Q: A loop tyrosine of the target, a C40 family peptidase from Membranihabitans, meets both helices of a 63-residue minibinder. What does this site want?

The target is MTTLLRYIFLFALATTLFHCSPKVKSVGHSKENSNVRQEVVATAYDQVGAPYRYGGASNKGFDCSGLVYYSFVKHNFTLPRTAHDMMNYGKKVDRQKVMPGDLAFFKNVGRKIDHVAIVYKTDKTGVWLLHSTTSKGVVLQSLDESKYWSKRLVQFNRIISDQAL

The starting binder is MPENLDNMTEEDLQKRLGMIRDAMQKEVRELEAKGASEEEVMEVVMEYEFMMGETKELYDESQ

Backbone model:
């Protein structure tokens, strides 16, 4: 009789141990309080859904480099206004070392760099981009799941090299 | 600066670029509703982006 009561307790206790919290080590809003990279990325992420506007760098509309410019200038970084000129700023970064807040540069239509995105995060699926596109405005998009953008990628640059800046 | 037929204001530029973008976005939505691939959609986007690039060049030359 006592053995049956012990099994009932063990069974009841075992059913309460099932709790799986996903391990979240991603960047973005969860780490914004001490990291300028996270603050820049969060500023850009808040603009998701904003329309595309040529020459735009405000919440009324962004072009590709306008979103980058807006997000960095708001956190006291100086950047040139065009994607082509931004590519000469910061340091080239290997794809395997890319982190949130890095910039991705593309040759979209022309032979020169004419598109830029902010790296939002990296995960097991690859690199995720925040960018303003003519077709959809400001969106979050998987680089690795887009054959179009993957084919056009030229390089990554790091603007935010350390927190002492 | 003397006025001529090519002088385009920034407001004229934005209006023309907006019209091209709106036409593109409509066509993209129709293609996506029909299940078009990313490649099919982006081919259309590239044609419109080329037209927007040409319009920007006309504006720059008119300044």
């Amino acid at each position: 009789m006592t053995t049956l009561l012990r099994y009932i307790f063990l069974f009841a206790l075992a059913t309460t141990l099932f709790h799986c919290s996903p391990k979240v080590k991603s960047v973005g809003h969860s780490k914004e309080n001490s990291n300028v990279r996270q603050e820049v990325v969060a500023t850009a992420y808040d603009q998701v859904g904003a329309p595309y506007r040529y020459g735009g760098a405000s919440n009324k509309g962004f072009d590709c480099s306008g979103l980058v410019y807006y997000s960095f200038v708001k956190h006291n970084f100086t950047l040139p206004r065009t994607a082509h000129d931004m590519m000469n700023y910061g340091k080239k970064v290997d794809r395997q070392k890319v982190m949130p807040g890095d910039l991705a540069f593309f040759k979209n239509v022309g032979r020169k760099i004419d598109h830029v995105a902010i790296v939002y995060k990296t995960d097991k699926t690859g690199v995720w981009l925040l960018h303003s596109t003519t077709s959809k405005g400001v969106v979050l998009q998987s680089l690795d799941e887009s054959k179009y953008w993957s084919k056009r990628l030229v390089q990554f640059n790091r603007i935010i090299s350390d927190q002492a800046l | 600066m003397p006025e001529n037929l090519d002088n385009m204001t920034e407001e004229d530029l934005q209006k023309r670029l907006g019209m091209i973008r709106d036409a593109m976005q409509k066509e993209v939505r129709e293609l996506e509703a029909k299940g078009a691939s990313e490649e099919e959609v982006m081919e259309v986007v590239m044609e419109y982006e080329f037209m927007m690039g040409e319009t920007k060049e006309l504006y720059d030359e008119s300044q």

A: Each trial mutates the incumbent, the best binder so far, and is compared with it. All structures and outcomes are computational estimates, with nothing measured.

Q: How does E49V fare?

A: Binder Glu49 hydrogen-bonds to target Asn108 and Thr134 and touches Val109. Predicted affinity decreases sharply. No reliable pose emerges, perhaps because valine cannot supply those bonds.

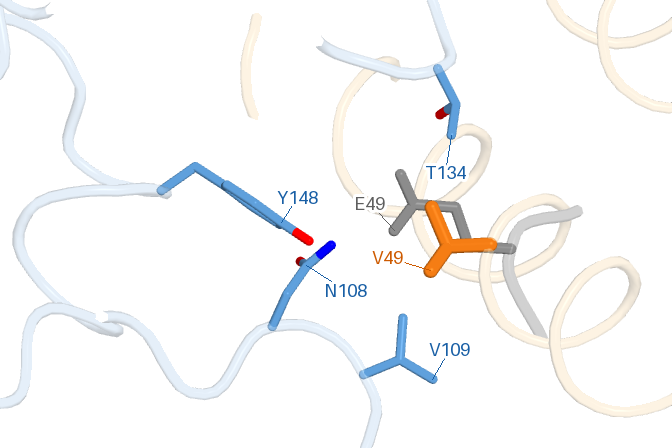
E49V overlaid on the incumbent's pose, with the old side chain gray, the new orange, and target Asn108, Val109, Thr134 and Tyr148 blue. Only one of the repeated predictions is pictured each time, with dashes for its possible hydrogen bonds; the description keeps to bonds found in a majority of the models.

Q: What about Q14E with L17F?

A: Binder Gln14 rests against target Arg53 and hydrogen-bonds to the Tyr54 backbone, while binder Leu17 touches that tyrosine. The pair greatly decreases predicted affinity. Docking becomes uncertain, and either charge or bulk could be responsible.

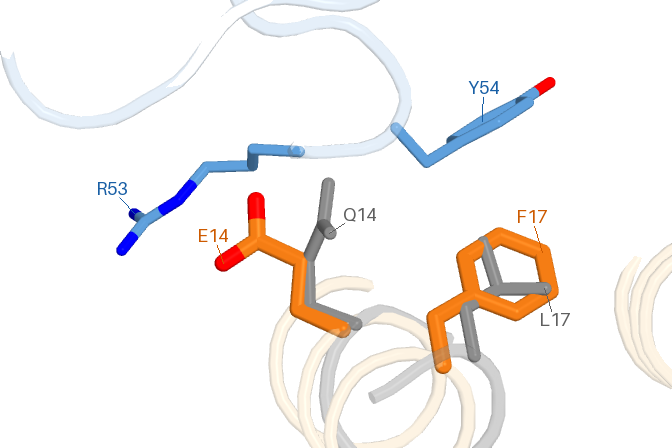
Q14E and L17F beside target Arg53 and Tyr54.

Q: And Q25Y?

A: Binder Gln25 hydrogen-bonds to the backbone of target Thr134 and lies against Ser135. Predicted affinity decreases steeply. There is no dependable pose; a ring may be too large here.

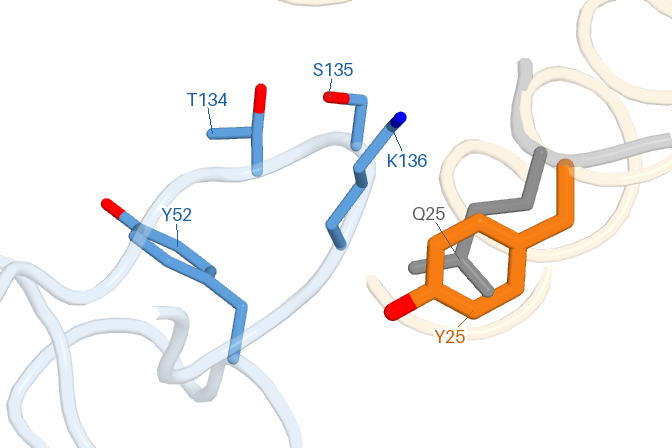
Q25Y with target Tyr52, Thr134, Ser135 and Lys136.

Q: What do Q25N and M52F do together?

A: Binder Met52, like Gln25, contacts target Thr134. A large decrease in predicted affinity follows, with the placement unresolved. The shorter amide may not reach the backbone, or the ring may crowd the loop.

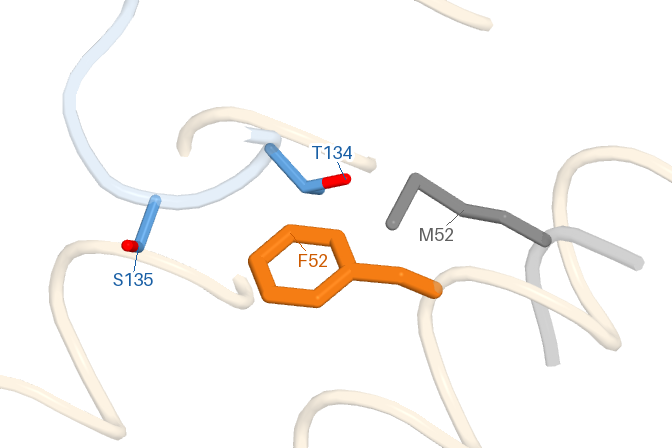
M52F near target Thr134 and Ser135.

Q: And Q25E alone?

A: This swaps the amide that bonds to target Thr134 for a similarly sized carboxylate. Predicted affinity again decreases greatly, without a trustworthy pose. Glutamate's side chain cannot donate a hydrogen bond, so the variants together suggest that both glutamine's donor group and its dimensions matter.

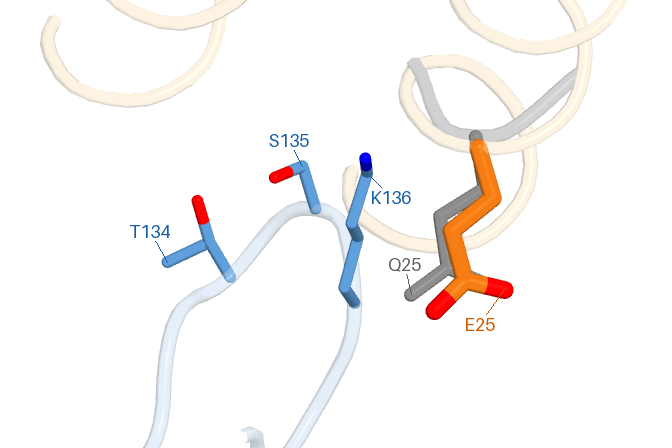
Q25E overlaid on the incumbent's pose, by target Thr134, Ser135 and Lys136.

Q: How about R21Q with E32W?

A: Binder Arg21 lies against target Tyr52 and Thr134, and binder Glu32 forms a salt bridge with target Lys136. Predicted affinity decreases markedly. The complex is poorly defined, possibly through losing arginine's reach, the charge pair, or both.

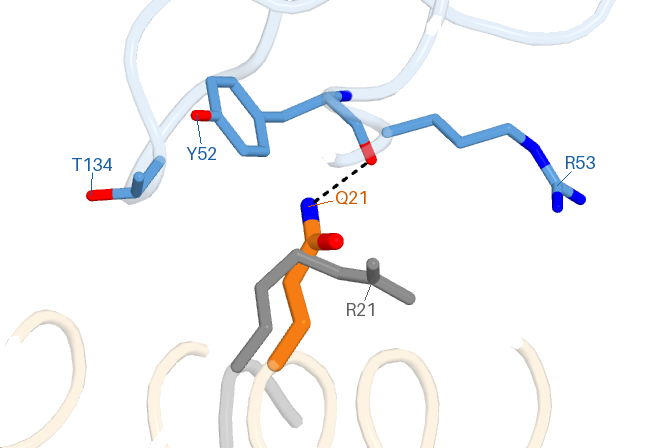
R21Q beside target Tyr52, Arg53 and Thr134.

Q: What happens with R21K and E49L?

A: These replace the arginine against target Tyr52 and the glutamate bonded to target Asn108 and Thr134. Predicted affinity decreases heavily, leaving no clear pose. Leucine, like valine, lacks a polar tip, though the lysine could also contribute.

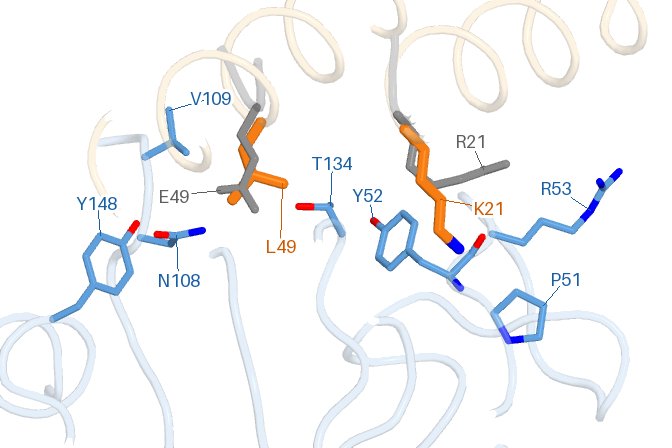
R21K and E49L overlaid on the incumbent's pose, near target Tyr52, Asn108, Val109 and Thr134.

Q: And M52Y?

A: Binder Met52 leans on target Thr134. This trial brings a large decrease in predicted affinity. The new contacts are uncertain, but flexible methionine may fit where a rigid ring cannot, consistent with the trial containing M52F.

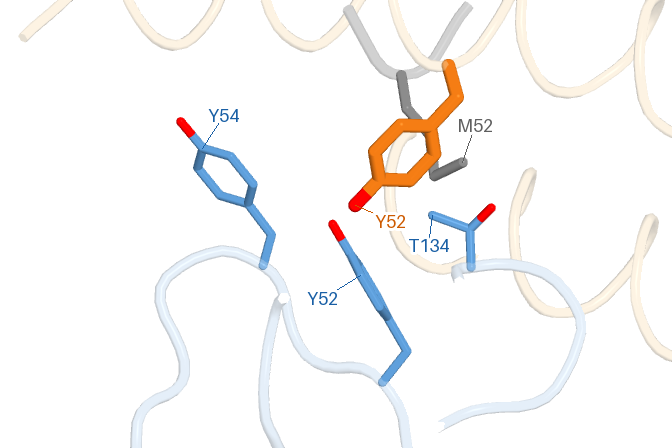
The binder's M52Y among target Tyr52, Tyr54 and Thr134.

Q: What does L17V do?

A: Binder Leu17 sits against target Tyr54. Predicted affinity decreases. Valine only grazes the tyrosine, suggesting that a hydrophobic side chain here also needs enough length.

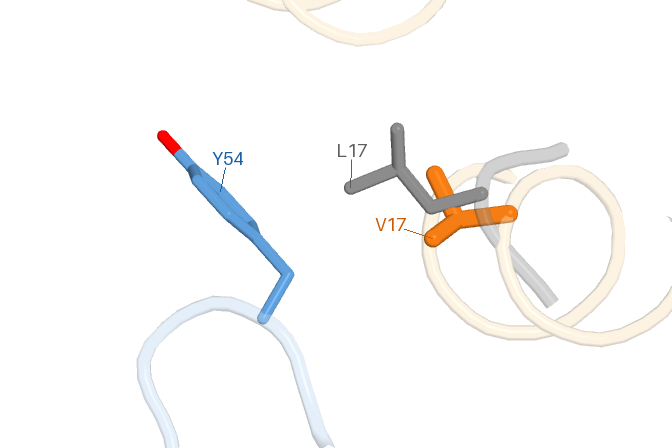
L17V next to target Tyr54.

Q: What about M46D with E49N?

A: Binder Met46 touches target Tyr148, while binder Glu49 bonds to target Asn108 and Thr134. Predicted affinity increases, and both mutations enter the incumbent. The new aspartate keeps the Tyr148 contact and adds a hydrogen bond to it; the asparagine retains the Thr134 bond but loses Asn108 and Val109. A carboxylate suits a tyrosine hydroxyl, which may explain the gain, although neither mutation is isolated.

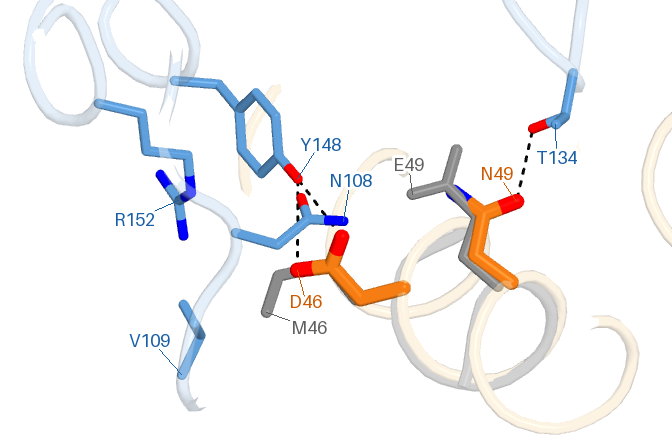
M46D and E49N with target Asn108, Val109, Thr134, Tyr148 and Arg152.

Q: How does E38Q fare?

A: Binder Glu38 hydrogen-bonds to target Ser146 and the backbone of Lys147 and Tyr148. Predicted affinity decreases sharply, and no convincing pose remains. Hydroxyl and backbone NH groups probably favor a charged acceptor over an amide.

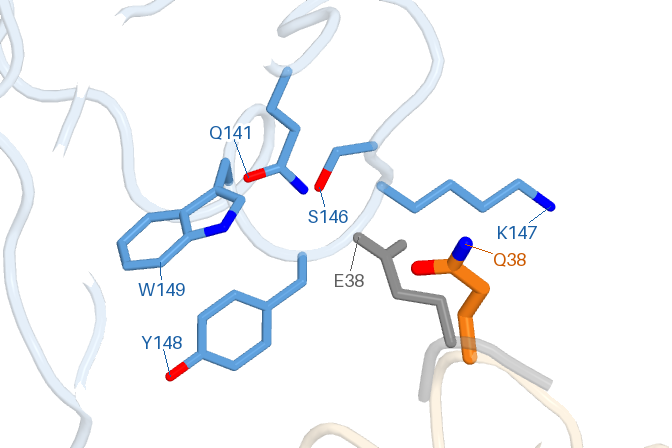
E38Q overlaid on the incumbent's pose, by target Ser146, Lys147 and Tyr148.

Q: And K56E?

A: Binder Lys56 rests on target Tyr54. Reversing the charge increases predicted affinity, so the mutation carries forward. Glutamate touches the same tyrosine, leaving the gain unexplained by contacts. Negative charge may suit a site rich in arginine and lysine.

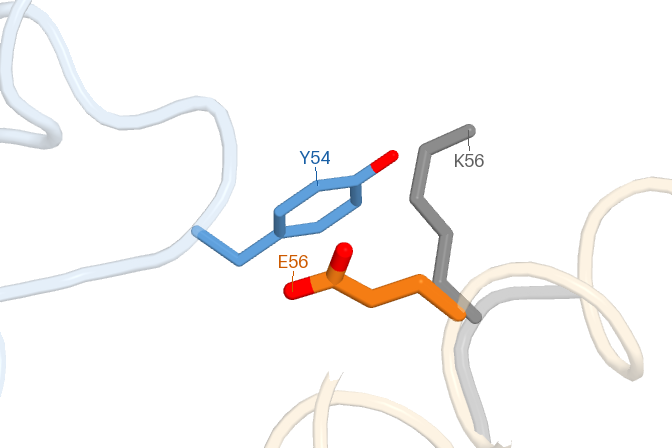
K56E beside target Tyr54.

Q: What comes of L13Y?

A: Binder Leu13 also touches target Tyr54. The decrease in predicted affinity is large. With no reliable placement, crowding by the bigger ring is only a guess.

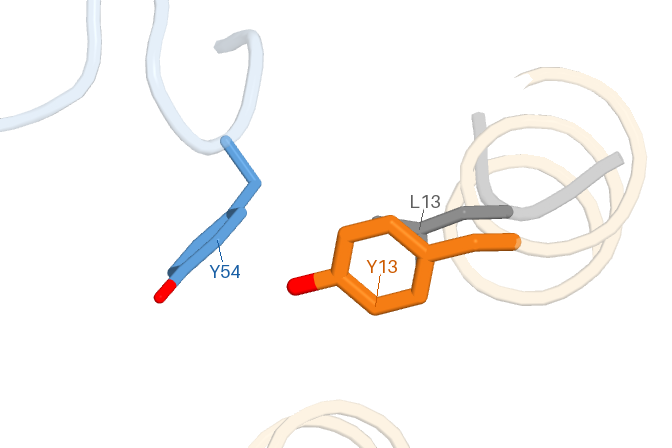
L13Y near target Tyr54.

Q: And K15S?

A: Binder Lys15 has no persistent target contact. Predicted affinity is essentially unchanged, and the incumbent stays. Serine makes no lasting contact either, which probably explains the indifference.

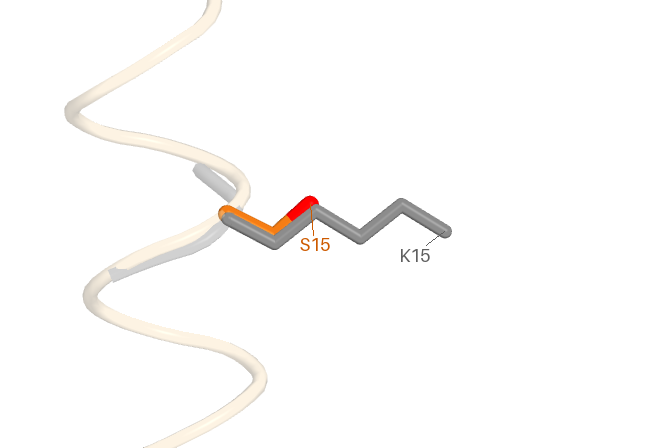
K15S, with no target residue close enough to draw.

Q: What about R21V with E38D?

A: In the incumbent, Arg21 touches target Tyr52 and Thr134 and bonds to the Tyr52 backbone; binder Glu38 holds the target's Ser146 to Tyr148 stretch. Predicted affinity decreases steeply, with docking unresolved. Both replacements are shorter, so either may fall short of its partners.

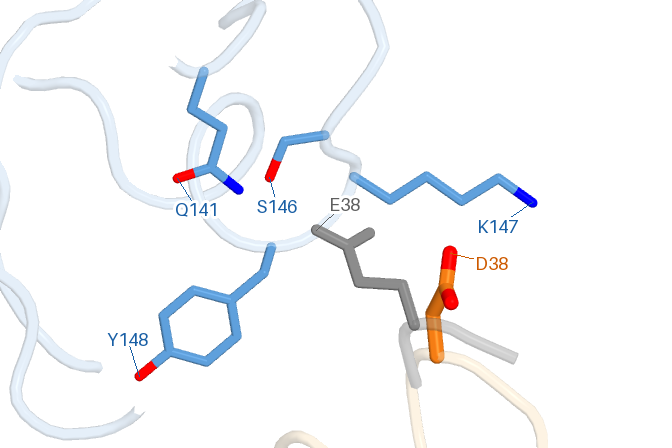
E38D with target Gln141, Ser146, Lys147 and Tyr148.

Q: How do F50L and T55I fare?

A: Neither Phe50 nor Thr55 of the binder consistently touches the target. Predicted affinity increases, and the incumbent takes both mutations. The leucine now meets target Val109, while the isoleucine makes no lasting contact. Hydrophobic packing may help, as may isoleucine's better fit to a helix; their contributions are not separated.

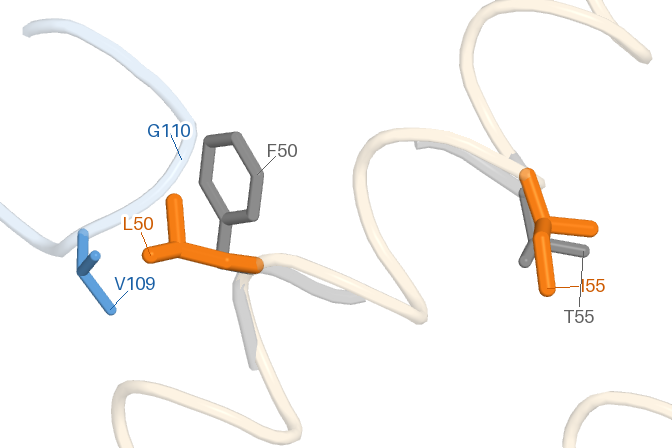
F50L and T55I near target Val109 and Gly110, with the old binder overlaid on the new pose.

Q: And L50N with E57S?

A: Binder Leu50 touches target Val109, and binder Glu57 forms a salt bridge with target Arg111. Predicted affinity holds about level, so neither mutation is kept. The asparagine merely brushes target Val109, Gly110 and Arg111, and the serine loses the bridge. The old contacts may be dispensable, or opposing effects may cancel.

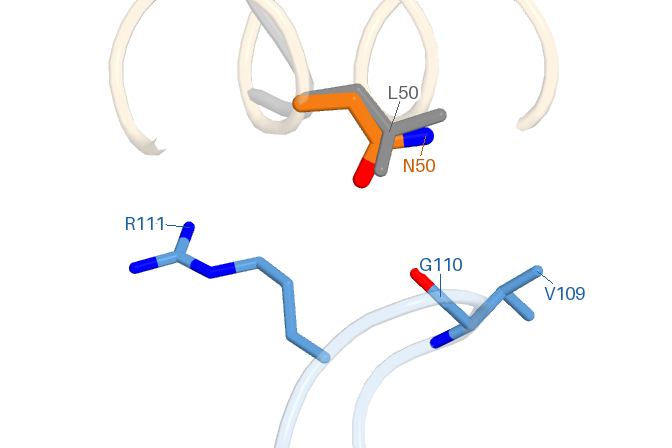
L50N beside target Val109, Gly110 and Arg111.

Q: Which design comes out best overall?

A: The one carrying M46D, E49N, F50L, T55I and K56E. Its predicted affinity increases greatly over the start, and its interface is modelled with confidence.

Its sequence is MPENLDNMTEEDLQKRLGMIRDAMQKEVRELEAKGASEEEVMEVVDEYNLMMGEIEELYDESQ

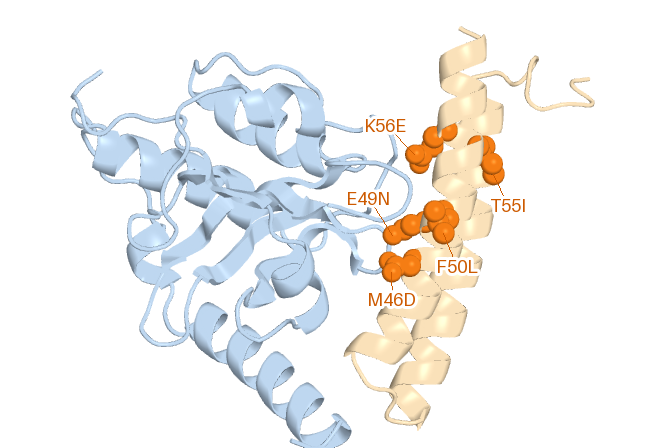
The whole final complex, with the target pale blue, the binder pale orange, and side chains differing from the start as orange spheres.

Q: So what does this target want from a binder?

A: On the binder's first helix, the predictions favor Leu13 and Leu17 against target Tyr54, and binder Gln25 reaching the backbone of target Thr134. Binder Arg21 and Glu32, facing target Tyr52 and Lys136 respectively, seem worth keeping, though they change only in paired mutations.

On the second helix, they favor Glu38 as a charged acceptor for target Ser146 and the adjoining backbone, and a flexible binder Met52 against target Thr134. Binder Asp46 and Asn49 are favored together, hydrogen-bonding to target Tyr148 and Thr134, and glutamate is preferred over lysine at binder position 56. Binder Leu50 and Ile55 help as a pair, although the leucine's contact appears replaceable.

The predictions argue against aromatic rings at binder positions 13, 25 and 52, a shorter side chain at 17, a purely hydrophobic one at 49, and exchanging amide and acid at 25 or 38.